User: A phenylalanine on a helix of this minor capsid protein, the target, meets the third and fourth helices of a 66-residue minibinder. How do swaps in the binder affect that interface?

Target: MNANSPIPVFVLVHNVIVQETHNKSSPANSIYDDNQPTNHEINRVRVQPVNKKELSSQIPTIQGYNYILFIDRINSINQDNYLPQIDDTVIFDGQKHTITQISAVYSLEKEPHHWEVLLT

Starting binder: SEEEAERIVEELIREIKASPLLRALREMDPDELLRALERIARRRGLVGSEPEMSQAIFRLAGAVKQ

Computed backbone of the complex, before any changes:
């Protein structure tokens, strides 16, 4: 497999719900908007635990995240086409995680190859 | 370096495809396979951030399933 190939479906065995954070301080929102979170299901993703037993000791890491959520542009199913945002809540396996960082990773094409979402 | 990391991954892909253990690797579930591939990659000297390591082992898993 070359670096341009999509993340294989074989490893994309997880599903998540991303709860979108609503606007919190708009006068118009306080009058007319529902304060309920908007949920977006994203299927065929990979939630990868961070290896905290990194033996290198070359980089002593104080880590602010415990998991990396991988979303593949081609093979993941993002029905709402919603890109997770910092401070959204990700529900995985019945547990809630906060998004602390999002990176688009590019390969040879104009569109991102995939996204990496750091979770508490 | 990125060049060294790419060379290691390409060498591992060739070795995996030629391995007598390829059939056994193909029968592993995804979590077991990814853990095994990470061990193999680290023993070969592949280094990188956690996201970079994950990207490499996904490529190796793709080669196993190809």
């Amino acid at each position: 497999m070359n670096a341009n190939s999509p993340i294989p479906v074989f490893v994309l065995v997880h599903n998540v719900i991303v709860q979108e954070t609503h606007n919190k301080s708009s006068p118009a929102n306080s009058i007319y908007d529902d304060n309920q979170p908007t949920n977006h299901e994203i299927n065929r993703v990979r939630v990868q635990p961070v290896n905290k037993k990194e033996l290198s000791s070359q980089i002593p890491t104080i880590q602010g995240y415990n998991y990396i959520l991988f979303i593949d542009r081609i093979n993941s199913i993002n029905q709402d086409n919603y890109l997770p945002q910092i401070d959204d809540t990700v529900i995985f396996d019945g547990q809630k995680h906060t998004i602390t960082q999002i990176s688009a990773v590019y390969s040879l094409e104009k569109e991102p190859h995939h996204w990496e979402v750091l979770l508490t | 370096s990125e060049e060294e990391a790419e060379r290691i991954v390409e060498e591992l892909i060739r070795e995996i495809k030629a391995s007598p253990l390829l059939r056994a690797l193909r029968e592993m579930d995804p979590d077991e396979l990814l853990r095994a591939l990470e061990r193999i990659a680290r023993r070969r000297g592949l280094v990188g951030s956690e996201p970079e390591m994950s990207q490499a082992i996904f490529r190796l898993a793709g080669a196993v399933k190809q």

Advisor: That residue is Phe10, near a strand surface bearing the target's Arg46, Phe70 and Glu116. All structures and binding effects here are computed, not measured. Each variant is built on and compared with the best design so far, the incumbent.

User: What does G62A do? Gly62, in the binder's fourth helix, grazes the target's Met1 and Pro8.

Advisor: Predicted binding is greatly reduced, and no reliable pose emerges. The contacts do not explain why one methyl group costs so much.

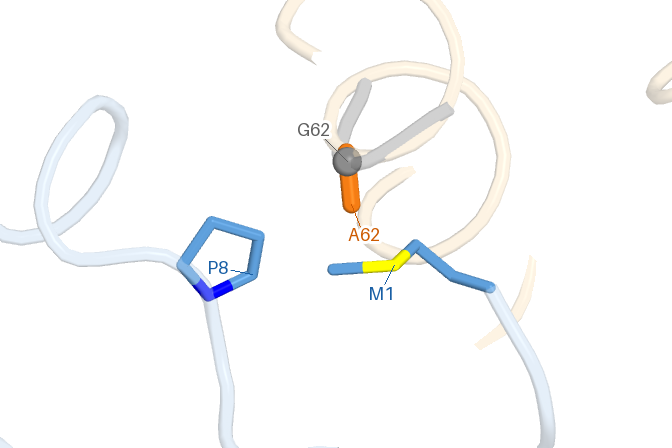
G62A overlaid on the incumbent's pose near Met1 and Pro8, with the old side chain gray, the new one orange and target residues blue. These views use one predicted model apiece and draw its polar contacts as dashes; only those that persist from model to model count as bonds in the text.

User: And P30L/L34M/E38Y, in the third helix? Pro30 rests on the target's Phe10, Leu34 rests on its Val11, and Glu38 hydrogen-bonds to its Asn51.

Advisor: This is expected to be a much weaker binder, with no dependable placement. Bulkier side chains may crowd this face, but no single swap can be blamed.

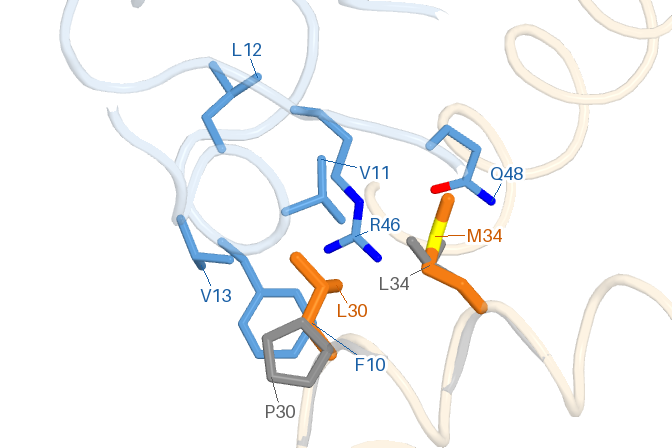
P30L and L34M overlaid near the target's Phe10, Val11 and Arg46.

User: What about P30F alone, putting an aromatic ring where proline meets the target's Phe10?

Advisor: Predicted affinity is far lower, and the pose is uncertain. Both replacements tried here are larger and lack proline's backbone constraint, so its compactness or rigidity may matter.

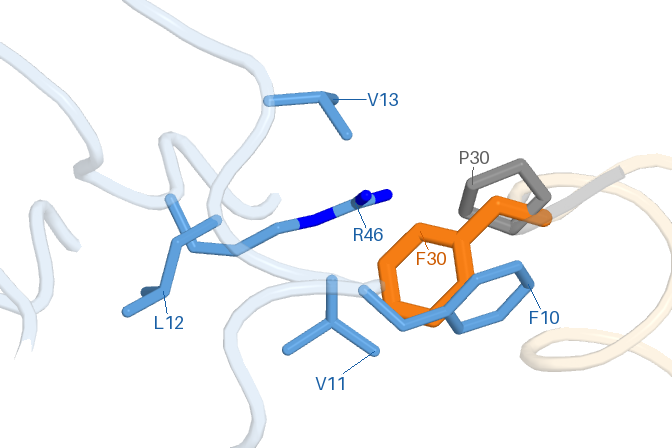
P30F overlaid near the target's Phe10 and Val13.

User: How does I57Q fare? Ile57, in the fourth helix, only brushes the target's Gln48.

Advisor: It scores far below the incumbent in predicted binding, without a settled pose. Isoleucine may support the binder's own hydrophobic packing, which polar glutamine would disturb.

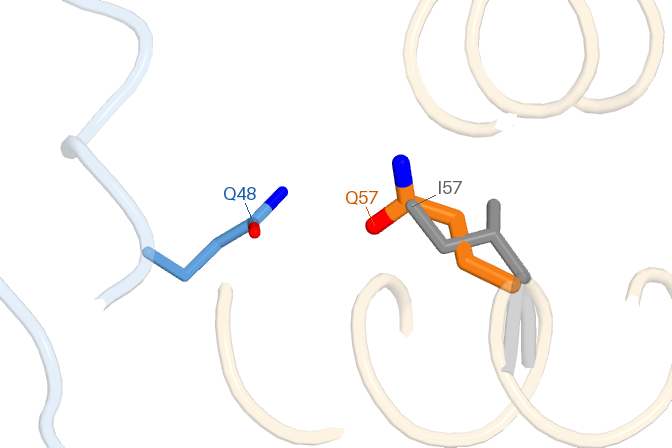
I57Q overlaid beside the target's Gln48.

User: What of E52L/Q55R/G62A, all in the fourth helix? Glu52 has no lasting target contact, Gln55 lies against the target's His114 and hydrogen-bonds to its Glu116, and Gly62 skims its Met1 and Pro8.

Advisor: Predicted binding is improved, making this the incumbent. Arg55 forms a salt bridge with Glu116 and lies against Val105 and His114 on the target. Ala62 settles against Met1 and Pro8, while Leu52 makes no lasting contact. The charge pair is a plausible contributor, but the swaps share the credit. Since G62A fares poorly alone, its effect seems to depend on context.

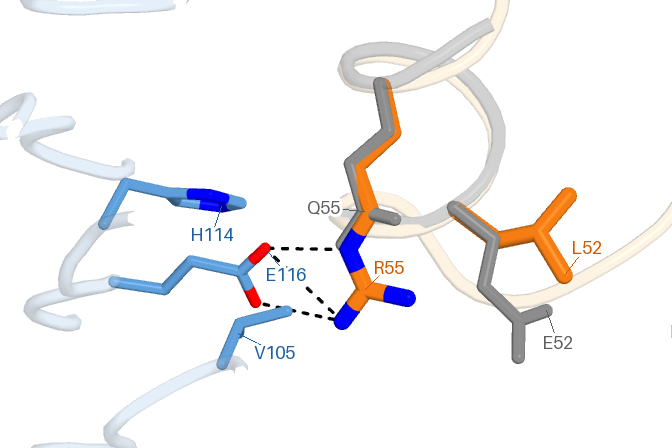
Q55R and E52L with the target's Val105, His114 and Glu116.

User: What happens with E38F? The binder's Glu38 now just grazes the target's Asn51.

Advisor: The variant is predicted to bind much more weakly. Phe38 also only grazes Asn51, so it may leave a hydrophobic ring exposed at a polar edge.

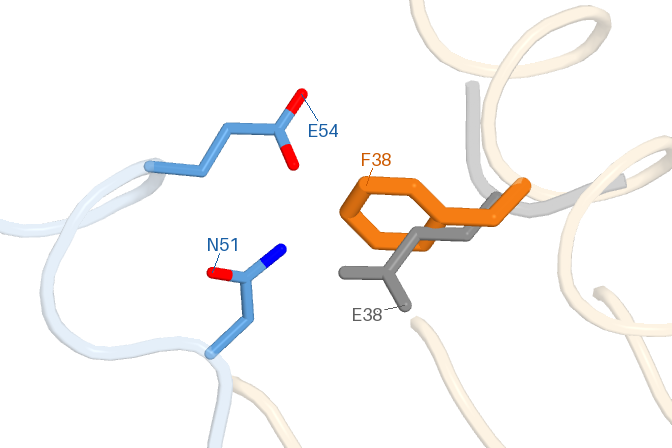
E38F beside the target's Asn51 and Glu54.

User: And L34K/E38L/R59L? Leu34 lies against the target's Val11 and Arg46, Glu38 brushes its Asn51, and Arg59, in the fourth helix, rests on its Ala3.

Advisor: Predicted affinity is much lower, with no trustworthy pose. Lysine would put a positive charge beside Val11 and the already positive Arg46, though either leucine could also be responsible.

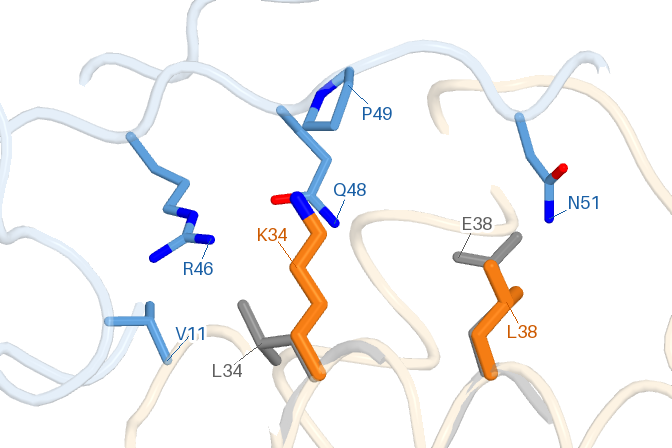
L34K and E38L overlaid near the target's Val11, Arg46 and Asn51.

User: What does R59A do, shortening the side chain that reaches the target's Ala3?

Advisor: Predicted binding is sharply reduced. Ala59 touches the target's Met1 instead. The binder's Val9 gains contact with Met1 and its Ala61 with Phe10, but Arg55 loses Val105 and Ala62 loses Met1. A larger residue may help seat this helix against the target's N-terminus.

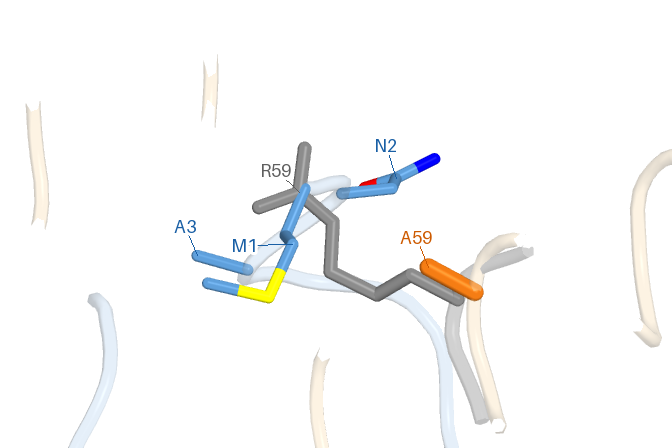
R59A with the target's Met1, Asn2 and Ala3.

User: How about E50W/P51F/R59L, in the fourth helix? Glu50 contacts the target's Val50 and Asn51, hydrogen-bonding to the latter's backbone. Pro51 rests on the target's Ile68, and Arg59 on its Ala3.

Advisor: A far weaker binder is expected, and its placement is unresolved. Adjacent aromatic rings may overfill the space, although their effect cannot be separated from that of R59L.

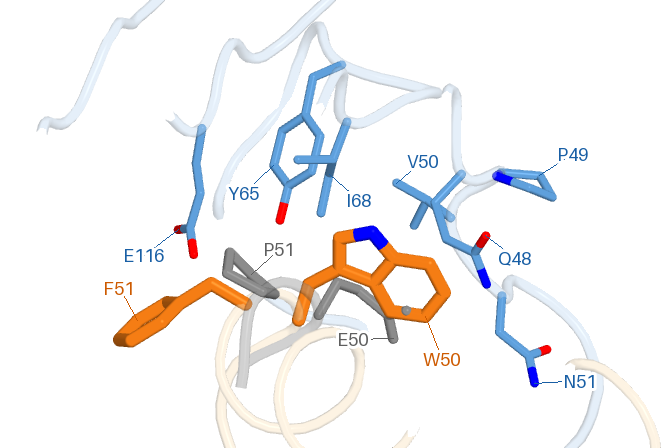
E50W and P51F overlaid near the target's Val50, Asn51 and Ile68.

User: What about R42N? Arg42, in the third helix, starts out paired with the target's Glu54, but in the incumbent only skims its Asn51.

Advisor: Predicted affinity is lower. Asn42 hydrogen-bonds to Glu54, and the binder's Glu50, Phe58 and Gln66 gain contacts with Ile68, Gln48 and Met1, respectively. Those additions do not explain the decline, but losing a positive charge near Glu54 might.

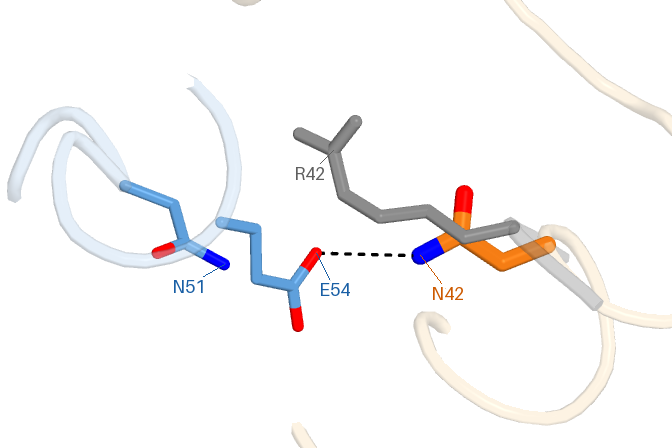
R42N beside the target's Asn51 and Glu54.

User: And P51A, changing the proline that rests on the target's Ile68?

Advisor: This variant is predicted to bind more tightly and becomes the incumbent. Ala51 lightly touches the target's Ile68, Phe70 and Glu116, while the binder's Phe58 gains contact with Gln48. The smaller residue may let the helix sit better on the strands.

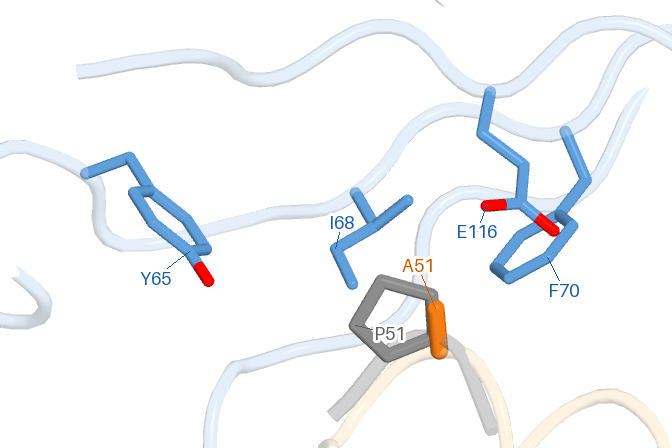
P51A with the target's Ile68, Phe70 and Glu116.

User: What does K17M/A51M/F58Y do? Lys17, in the first helix, has no lasting target contact, and Ala51 has those light ones. Phe58, in the fourth helix, nestles among the target's Ile7, Val11, Arg46, Gln48 and Phe70.

Advisor: Predicted binding is heavily reduced, and the pose is doubtful. Tyrosine may bury a hydroxyl without a partner, or Met51 may be too large. Neither is tested alone, nor is K17M.

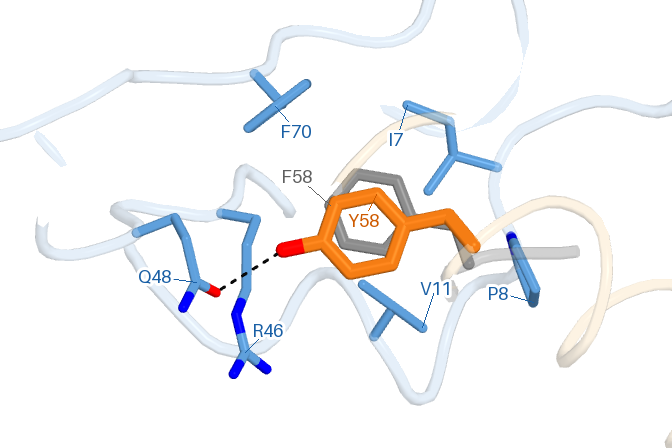
F58Y among the target's Ile7, Val11, Arg46, Gln48 and Phe70.

User: What of R42M, now that the binder's Arg42 has no persistent target contact?

Advisor: It is expected to be a much weaker binder. Met42 makes no lasting contact either. The binder's Leu34 loses the target's Arg46, while Ala61 gains Phe10. Both swaps at position 42 remove a positive charge, suggesting that it matters even without a steady salt bridge.

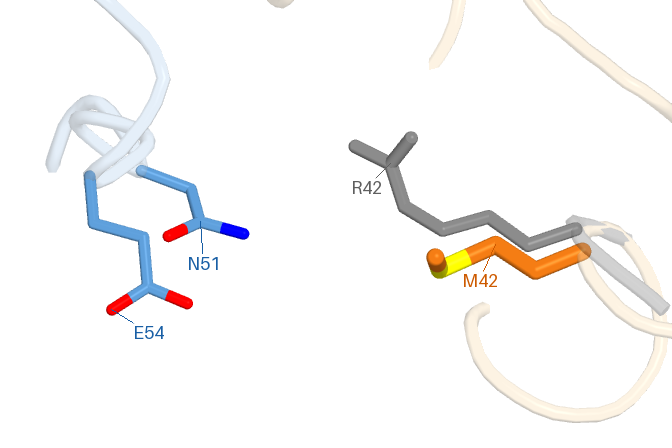
R42M near the target's Asn51 and Glu54.

User: And D31E/R55Q/F58K? Asp31, in the third helix, forms a salt bridge with the target's Arg46. Arg55 pairs with its Glu116 and touches Val105 and His114, while Phe58 occupies the patch between its Ile7 and Phe70.

Advisor: In predicted binding, this scores far below the incumbent and lacks a credible pose. Lys58 would bring charge into a largely hydrophobic patch beside Arg46. Gln55 also gives up a charge pair, and the longer Glu31 may misalign another, so the cause remains open.

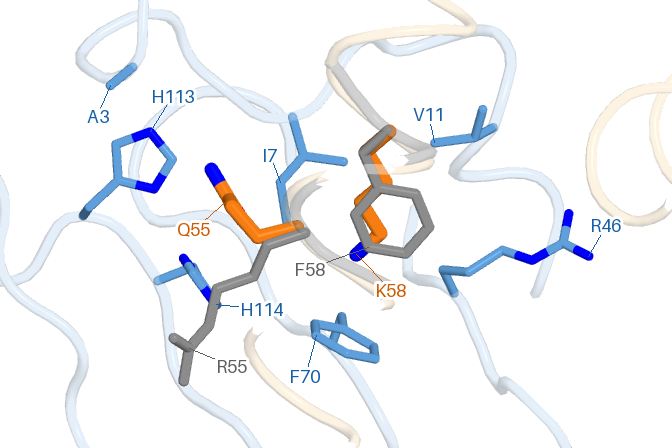
F58K and R55Q overlaid near the target's Ile7, Arg46, Phe70 and His114.

User: How does E50P fare? The binder's Glu50 lies against the target's Val50 and Asn51.

Advisor: Predicted affinity is higher, so this becomes the incumbent. Pro50 rests on the target's Val50 and Leu55. Its nonpolar ring probably suits those side chains, and proline is often comfortable at the start of a helix. The gain comes even though the binder's Glu38 now sits near the like-charged Glu54 of the target.

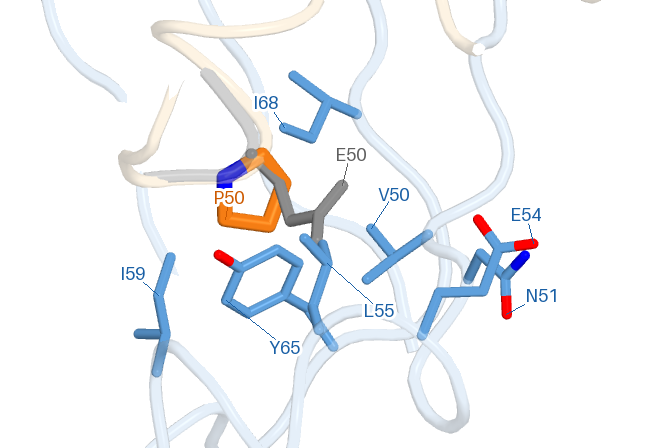
E50P with the target's Val50, Asn51 and Leu55.

User: What about R59H? Arg59 touches the target's Ala3 and now hydrogen-bonds to the backbone of its Met1.

Advisor: Predicted binding is essentially unchanged, and the incumbent stays. His59 keeps the hydrogen bond and lies against Met1 instead of Ala3. A sizeable hydrogen-bond donor may suffice here, which would fit alanine's poor showing.

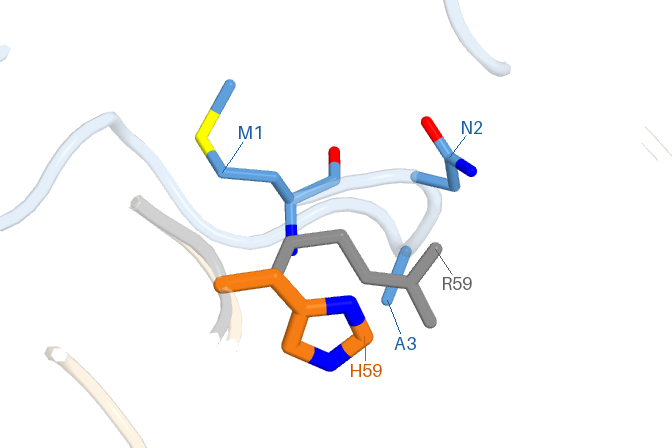
R59H with the target's Met1, Asn2 and Ala3.

User: Which design comes out best overall?

Advisor: The one carrying E50P/P51A/E52L/Q55R/G62A. It is predicted to bind much more tightly than the start, with a confidently modelled interface.

Final binder: SEEEAERIVEELIREIKASPLLRALREMDPDELLRALERIARRRGLVGSPALMSRAIFRLAAAVKQ

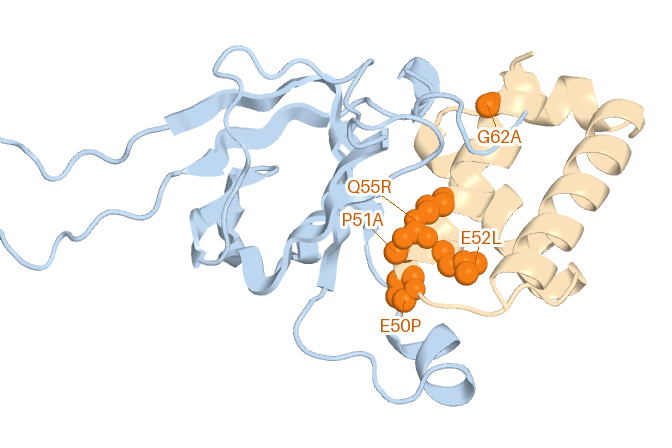
The whole final complex, with the target pale blue, the binder pale orange and the side chains that differ from the start as orange spheres.

User: So what does this target want from a binder?

Advisor: The predictions favor a hydrophobic center with matched charges around it. The binder's Phe58 fills the patch by the target's Ile7, Val11 and Phe70, flanked by Leu34 and the small Ser54. Compact Pro30, Leu33 and Lys65 surround the target's Phe10. Asp31 pairs with the target's Arg46, Arg55 with Glu116, and Arg42, in the final model, with Glu54. Support for Asp31, Leu34, Arg55 and Phe58 comes only from contacts and combined swaps.

Single swaps favor proline at binder position 50, small alanine at 51, and arginine or histidine at 59. Alanine at 62 is favored only alongside Leu52 and Arg55. The predictions argue against phenylalanine at 30 or 38, polar glutamine at 57, removing the positive charge at 42, and trimming 59 to alanine.